Student: What is the target, and how does the starting design sit on it?

Target, a glutathione S-transferase from Gammaproteobacteria: MKLYYANSVCSLAVRIILHELSISCEYEAVNLKTKQTETGTDYLKVNPKGSVPALVLNNSEVLTENAVILQYLADINYAVELLPPVGEISRYRTLEWLNFVSTDLHRYCAPLFWSKFSDETKNTVFTPILKKKLLVVDTHLQDNKFLMGNRFTLGDGYLFVILIWLAKLKVDMNEWPNLSRYFSDMKQCKSVQKALEEEGLTNL

Starting nanobody: QVQLQESGGGLVQAGGSLRLSCAASGNVSSILRMGWYRQAPGKEREFVAGIYDDRTYYADSVKGRFTISRDNAKNTVYLQMNSLKPEDTAVYYCAATLRNESGPYWGQGTQVTVSS

The two are predicted to dock like this:
Amino acid sequence: MKLYYANSVCSLAVRIILHELSISCEYEAVNLKTKQTETGTDYLKVNPKGSVPALVLNNSEVLTENAVILQYLADINYAVELLPPVGEISRYRTLEWLNFVSTDLHRYCAPLFWSKFSDETKNTVFTPILKKKLLVVDTHLQDNKFLMGNRFTLGDGYLFVILIWLAKLKVDMNEWPNLSRYFSDMKQCKSVQKALEEEGLTNL
Amino acid sequence: QVQLQESGGGLVQAGGSLRLSCAASGNVSSILRMGWYRQAPGKEREFVAGIYDDRTYYADSVKGRFTISRDNAKNTVYLQMNSLKPEDTAVYYCAATLRNESGPYWGQGTQVTVSS
């Protein structure tokens, strides 16, 4: 398998999960501005949507969408600890968190990096909504070590990436003490440490 | 590159017990996950029980009745099945996943038939 990625974007969640699964994977960086891969390939021929991640499977099929790739990797490896079996409510509780992270948190956090939006728009539109969503997560983590309780699941891999983005944006994590504790705990996971090292993110 | 051999299936009366075994051979030092799946006639293969990192996982339909255990010295996983019901009638498959490989290895399966 090969993962097309960019440094510190949502594809980092796939890298974390690959290490949780103890699966080897080739990695190829994409320049998201030029749409060129590190080997000089036109990335739009790999993924016409132009975003990362894209996972090239062993049969040469290309799977896209971060949350879908995470589900696929857990399912084909029978990693019921990361994603419970089909038909069990706990699977859909895991997917509920994964979907919340991938849409609500990602959608309101990512625009804070875009130069096309003014600071006023960021501070009056995106930041207030993001803070409401972060409060939901912080409240939940008061009584839970991870999103699904005492065990790391797919949603945690993606949530950690959002928290890296908050750190890069210099968001004051003292407003969310349980998320702050959670971020510190996640940095102690071997899979996370290895993913951070591979992307040069060890000074967080 | 592991081989999985199930044993211990058979015919049992409802309320009875069976113990399944799955012996692994080959590249056993690379095994990360082992587990049991079952397939009834005309149905999809479904998860029964699994073990990873010394933690055990159970499908809701078997929780409290079935127990998975592992003997690392023998590279063998066991499924103790108690309070068996006709609905437990299926072919039971052992599965294992390995470090640095995607997807599982499967055994050939063992038939479990629970009569009323």

Tutor: Both the complexes and the binding outcomes here are computed predictions, not measurements. Numbering runs sequentially along each chain, without an antibody scheme.

The binder's CDR3 lies along the target's Ser22, Ser24 and Asn77, while its Tyr37, Pro104 and Trp106 gather around target Tyr78. Binder Phe47, Tyr52 and Tyr57 cover a patch formed by Val80, Glu81, Pro85 and Arg151. Binder Arg33 forms a salt bridge with Glu81, and binder Asp60 makes a backbone hydrogen bond to Glu88, despite their like charges.

Student: Take R99L/N100G in CDR3. Arg99 grazes target Ser22, while Asn100 bonds to it backbone to backbone and rests against Ser24. What's the verdict on binding?

Tutor: Unfavorable: weaker binding is predicted, so the start remains the running best. This design has no reliable pose, so its contacts can't explain the loss, and either edit could be responsible.

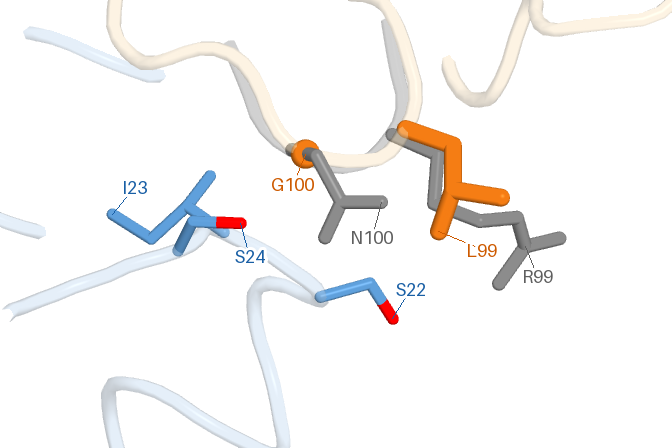
R99L/N100G beside target Ser22, Ile23 and Ser24, with old side chains in gray, new ones in orange and target residues in blue. Each close-up shows one of several predicted models, with close polar atoms joined by dashes; a bond that most other predictions lack is treated as absent in the text.

Student: Is N100G alone, at that same contact with Ser22 and Ser24, expected to increase affinity?

Tutor: Yes, an increase is expected, and it becomes the running best. Gly100 keeps the backbone bond to Ser22. Binder Ser102 gains a hydrogen bond to target Asn77, while binder Leu32 loses touch with Ser22. Removing the asparagine side chain may let the loop settle differently. It also points to R99L as the liability in the previous design, at least alongside Gly100.

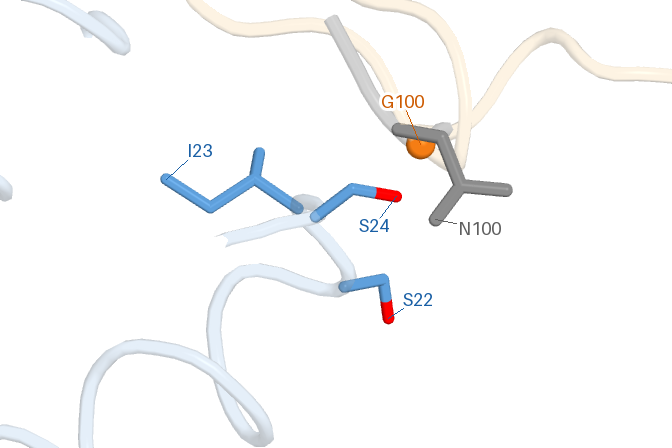
N100G with target Ser22, Ile23 and Ser24.

Student: Binder Pro104 sits against target Tyr78. Where does P104A land relative to the running best?

Tutor: Far above it in predicted binding, so it is carried forward. Ala104 still contacts Tyr78, and binder Gly100 picks up a backbone hydrogen bond to target Ser24. Proline's ring restricts the backbone, so alanine plausibly lets CDR3 fit better while keeping a small nonpolar group against the tyrosine.

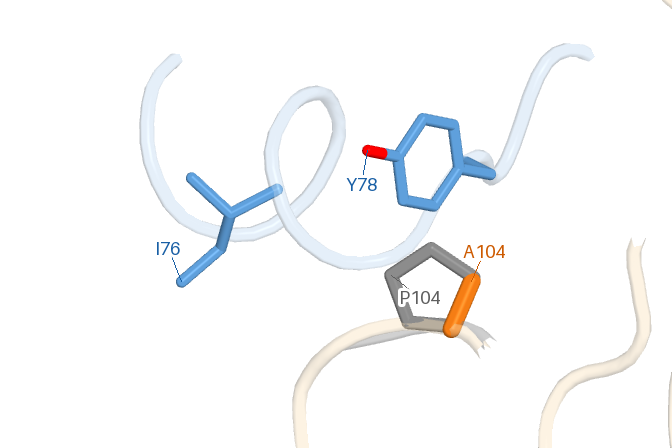
P104A with target Ile76 and Tyr78.

Student: Binder Leu98 only brushes target Ser22, and Ser102 has its hydrogen bond to Asn77. Judge L98F/S102F: does binding drop?

Tutor: Yes, it is predicted to drop sharply, and neither edit is kept. Phe98 still hardly reaches Ser22. Phe102 lies against target Met1, Tyr72, Ile76 and Asn77, but cannot make the serine's hydrogen bond, so touching more residues is no guarantee of improvement. The lost bond or the added bulk may be the cost, though the two edits can't be separated.

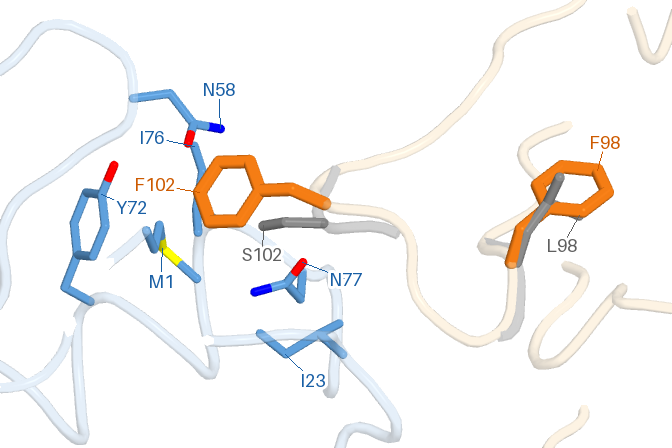
L98F/S102F with target Met1, Ile23, Asn58, Tyr72, Ile76 and Asn77.

Student: In the running best, CDR2's Tyr57 covers target Val80 and Glu81 and hydrogen-bonds to Arg151. Would Y57F tighten or loosen the grip?

Tutor: Neither, the prediction says, so the running best stands. Phe57 stays on Val80 and Glu81 but loses the hydrogen bond. Binder Arg55 also loses its contact with Arg151, which had put two positive charges close together. Either the hydroxyl contributes little, or its loss is offset by less repulsion.

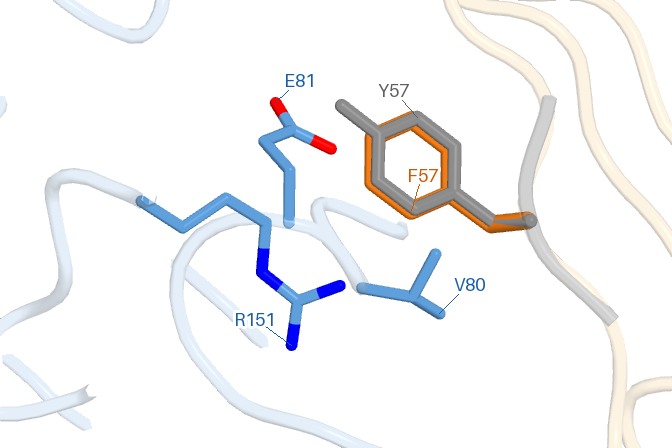
Y57F with target Val80, Glu81 and Arg151.

Student: What about R55E/Y57F, changing both that arginine beside target Arg151 and the tyrosine bonded to it? Does the binder bind better?

Tutor: Yes, it is predicted to bind better, and both edits enter the running best. Glu55 rests against Arg151 and forms a salt bridge with it, while Phe57 contacts Val80, Glu81 and Arg151. Since Y57F alone makes no real difference, the gain probably comes from turning repulsion into attraction at position 55, although R55E is never seen without Phe57.

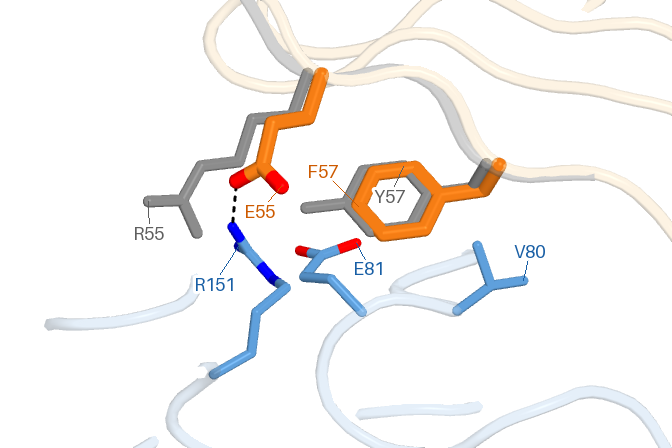
R55E/Y57F with target Val80, Glu81 and Arg151.

Student: Back in CDR3, Gly100 holds target Ser22 through its backbone. What's the verdict on G100E?

Tutor: Indifferent: no real change in binding is predicted, and glycine stays. Glu100 keeps the Ser22 bond and shows a backbone bond to Ser24, a contact that comes and goes with glycine. So the position has room for a side chain, and the earlier gain over asparagine can't simply mean that smaller is better.

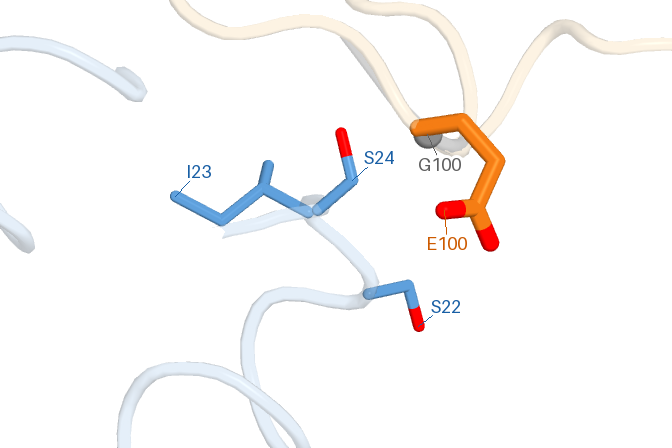
G100E with target Ser22, Ile23 and Ser24.

Student: Binder Tyr58 has no lasting contact with the target. Is Y58R expected to increase affinity?

Tutor: No, no change is expected, and the edit is left out. Arg58 finds no stable partner either. Although it neighbors Phe57 in sequence, this side chain seems to lie outside the interface.

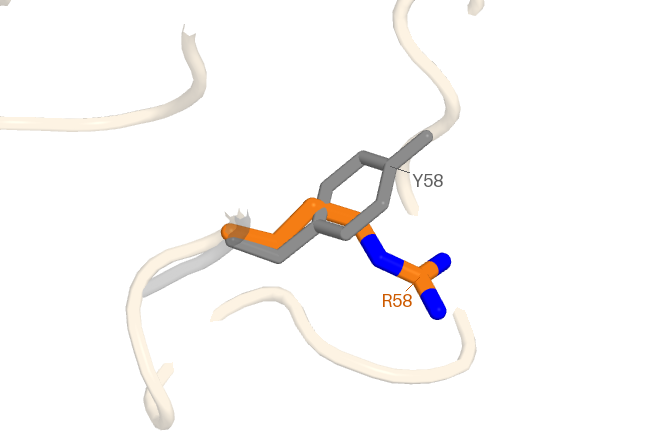
Y58R, with no target residue close enough to be drawn.

Student: Binder Tyr52 leans on target Glu81. Where does Y52K land relative to the running best?

Tutor: On par in predicted binding, so tyrosine stays. Lys52 also lies against Glu81, but no salt bridge appears despite the opposite charges. Its long hydrocarbon stem may stand in for the ring's packing.

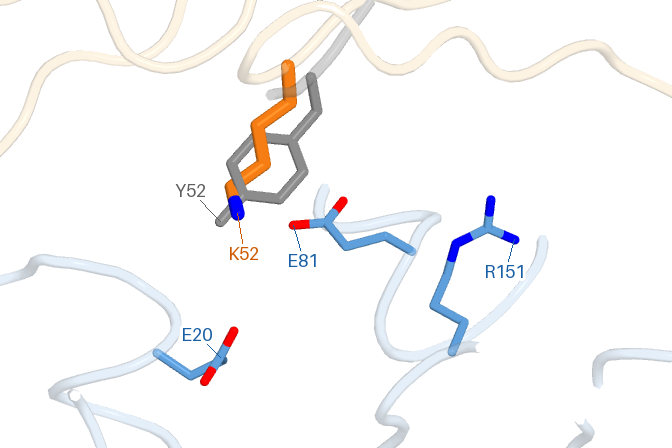
Y52K with target Glu20, Glu81 and Arg151.

Student: Two binder glycines make backbone bonds, Gly100 to target Ser22 and Gly103 to Asn77. Judge G100T/G103Q: does binding drop?

Tutor: Yes, the predicted drop is large, and both glycines stay. Thr100 preserves the Ser22 bond, but Gln103 loses the Asn77 bond and has no consistent target contact. Glycine can adopt backbone angles that other residues resist, which may matter at 103. That makes G103Q the likelier cause, especially as position 100 accepts glutamate, but threonine's branched side chain could contribute too.

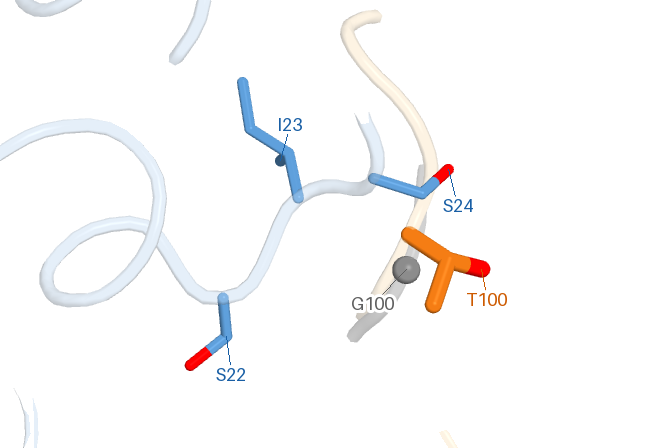
The G100T edit with target Ser22, Ile23 and Ser24.

Student: Binder Ala59 just skims target Glu88. Would A59S tighten or loosen the grip?

Tutor: Neither, in the prediction, so alanine remains. Ser59 makes the same marginal contact, and its hydroxyl forms no hydrogen bond with the glutamate. Being near a possible partner is evidently not enough.

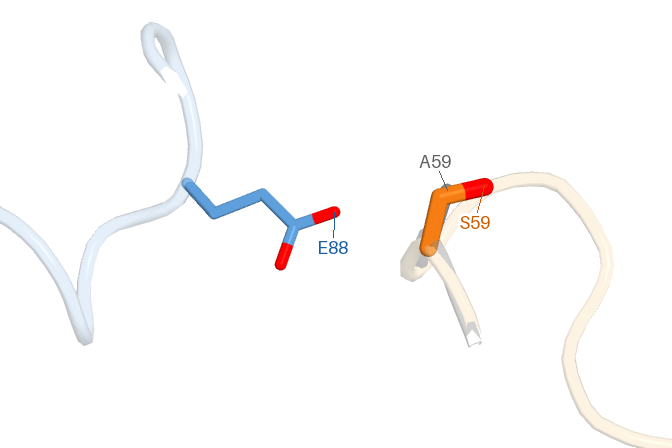
A59S with target Glu88.

Student: Returning to Tyr52 and its packing against target Glu81, does the binder bind better with Y52Q?

Tutor: No, it is predicted to bind worse, and the edit is dropped. Gln52 scarcely reaches Glu81. Tyrosine and lysine both maintain that contact, which suggests the position needs reach and some nonpolar surface, whether aromatic or not.

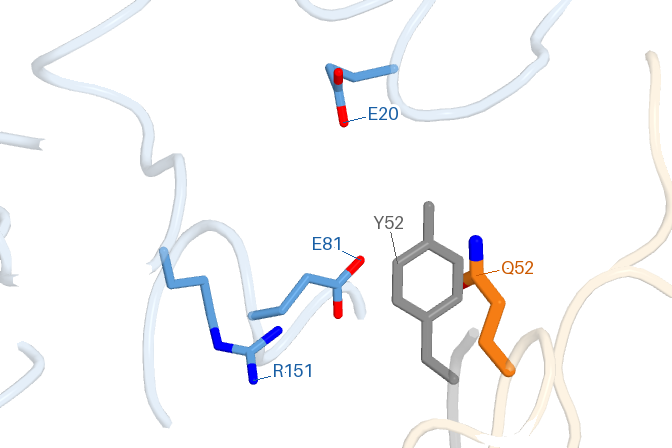
Y52Q with target Glu20, Glu81 and Arg151.

Student: What's the verdict on S102G, at the binder serine that hydrogen-bonds to target Asn77?

Tutor: Unfavorable: the modelled binding is weaker, so serine is retained. Gly102 loses the bond and only brushes Ile23 and Asn77. Both replacements at this position remove that bond, and both designs fare worse in prediction. This single edit is the cleaner evidence for the serine's value, though extra loop flexibility might also play a part.

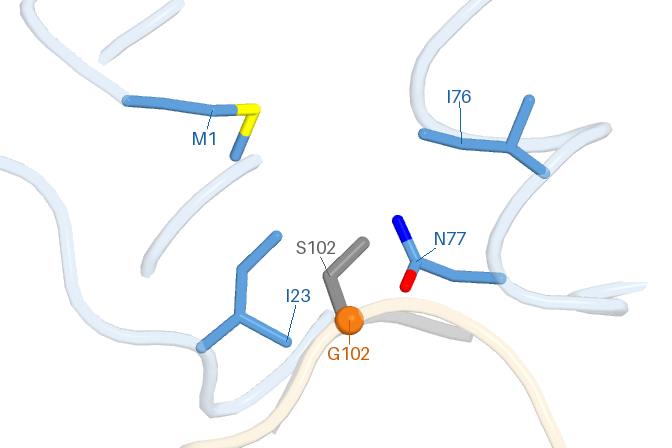
S102G with target Met1, Ile23, Ile76 and Asn77.

Student: Is Y58T, again at the binder tyrosine with no firm target contact, expected to increase affinity?

Tutor: No, affinity is expected to stay about the same, and Tyr58 remains. Thr58 doesn't engage the target either. Aromatic, charged and small polar side chains all behave alike here, as suits a position away from the interface.

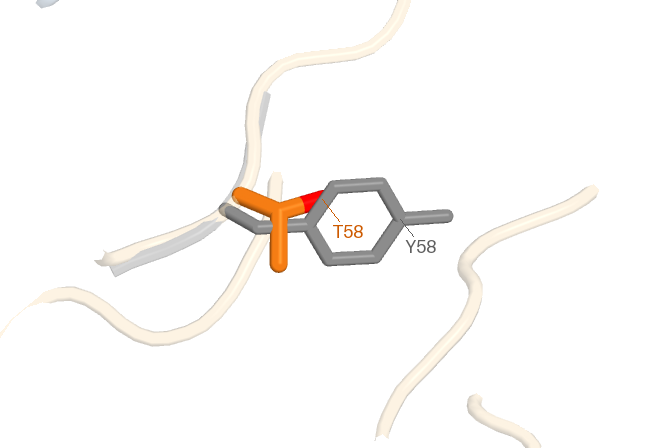
Y58T, with no target residue near enough to show.

Student: Binder Glu55 both packs against target Arg151 and pairs with its charge. Where does E55D land relative to the running best?

Tutor: On par, by prediction, so Glu55 stays. The shorter Asp55 gives up the packing but keeps the salt bridge, suggesting that charge matters more than length.

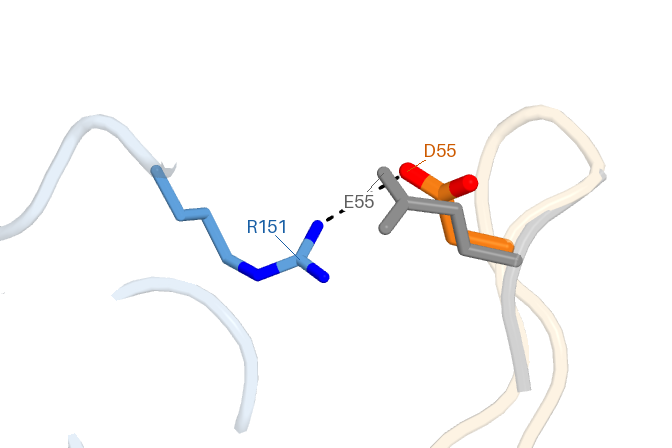
E55D with target Arg151.

Student: Which design is best overall?

Tutor: The one carrying R55E/Y57F/N100G/P104A. It is predicted to bind far better than the start, and its interface is modelled with confidence.

Final sequence: QVQLQESGGGLVQAGGSLRLSCAASGNVSSILRMGWYRQAPGKEREFVAGIYDDETFYADSVKGRFTISRDNAKNTVYLQMNSLKPEDTAVYYCAATLRGESGAYWGQGTQVTVSS

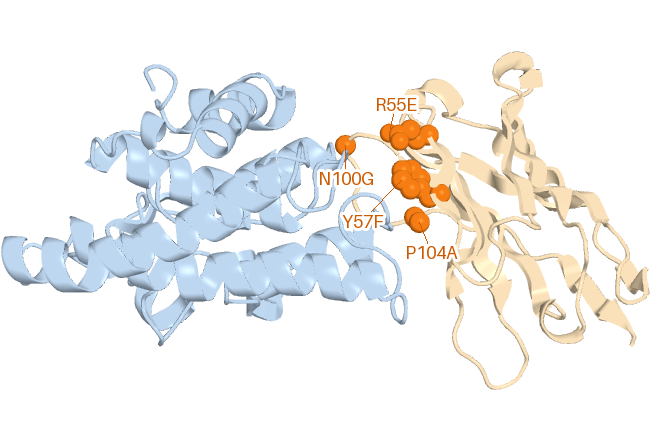
The whole final complex, with the target pale blue, the binder pale orange and side chains that differ from the start as orange spheres.

Student: So what does this target want from a binder?

Tutor: The predictions favor a CDR3 that can hydrogen-bond along the target's Ser22 and Asn77. That means glycine or glutamate at binder position 100, serine at 102 and probably glycine at 103. At 104 they strongly prefer alanine to proline, packed against target Tyr78 along with binder Tyr37, Thr97 and Trp106.

In CDR2 they favor an acidic residue at 55 facing target Arg151, an aromatic ring at 57 over Val80 and Glu81, and a side chain at 52 that reaches Glu81, such as tyrosine or lysine. Binder Arg33, Phe47 and Asp60 also carry the interface, at Glu81, Val80 and Pro85, and Glu88 respectively, but no edit probes them. Positions 58 and 59 are indifferent to the changes tried.

The predictions argue against a positive charge at 55, glutamine at 52, leucine in place of Arg99, paired phenylalanines at 98 and 102, and edits that cost CDR3 its hydrogen bonds to target Asn77.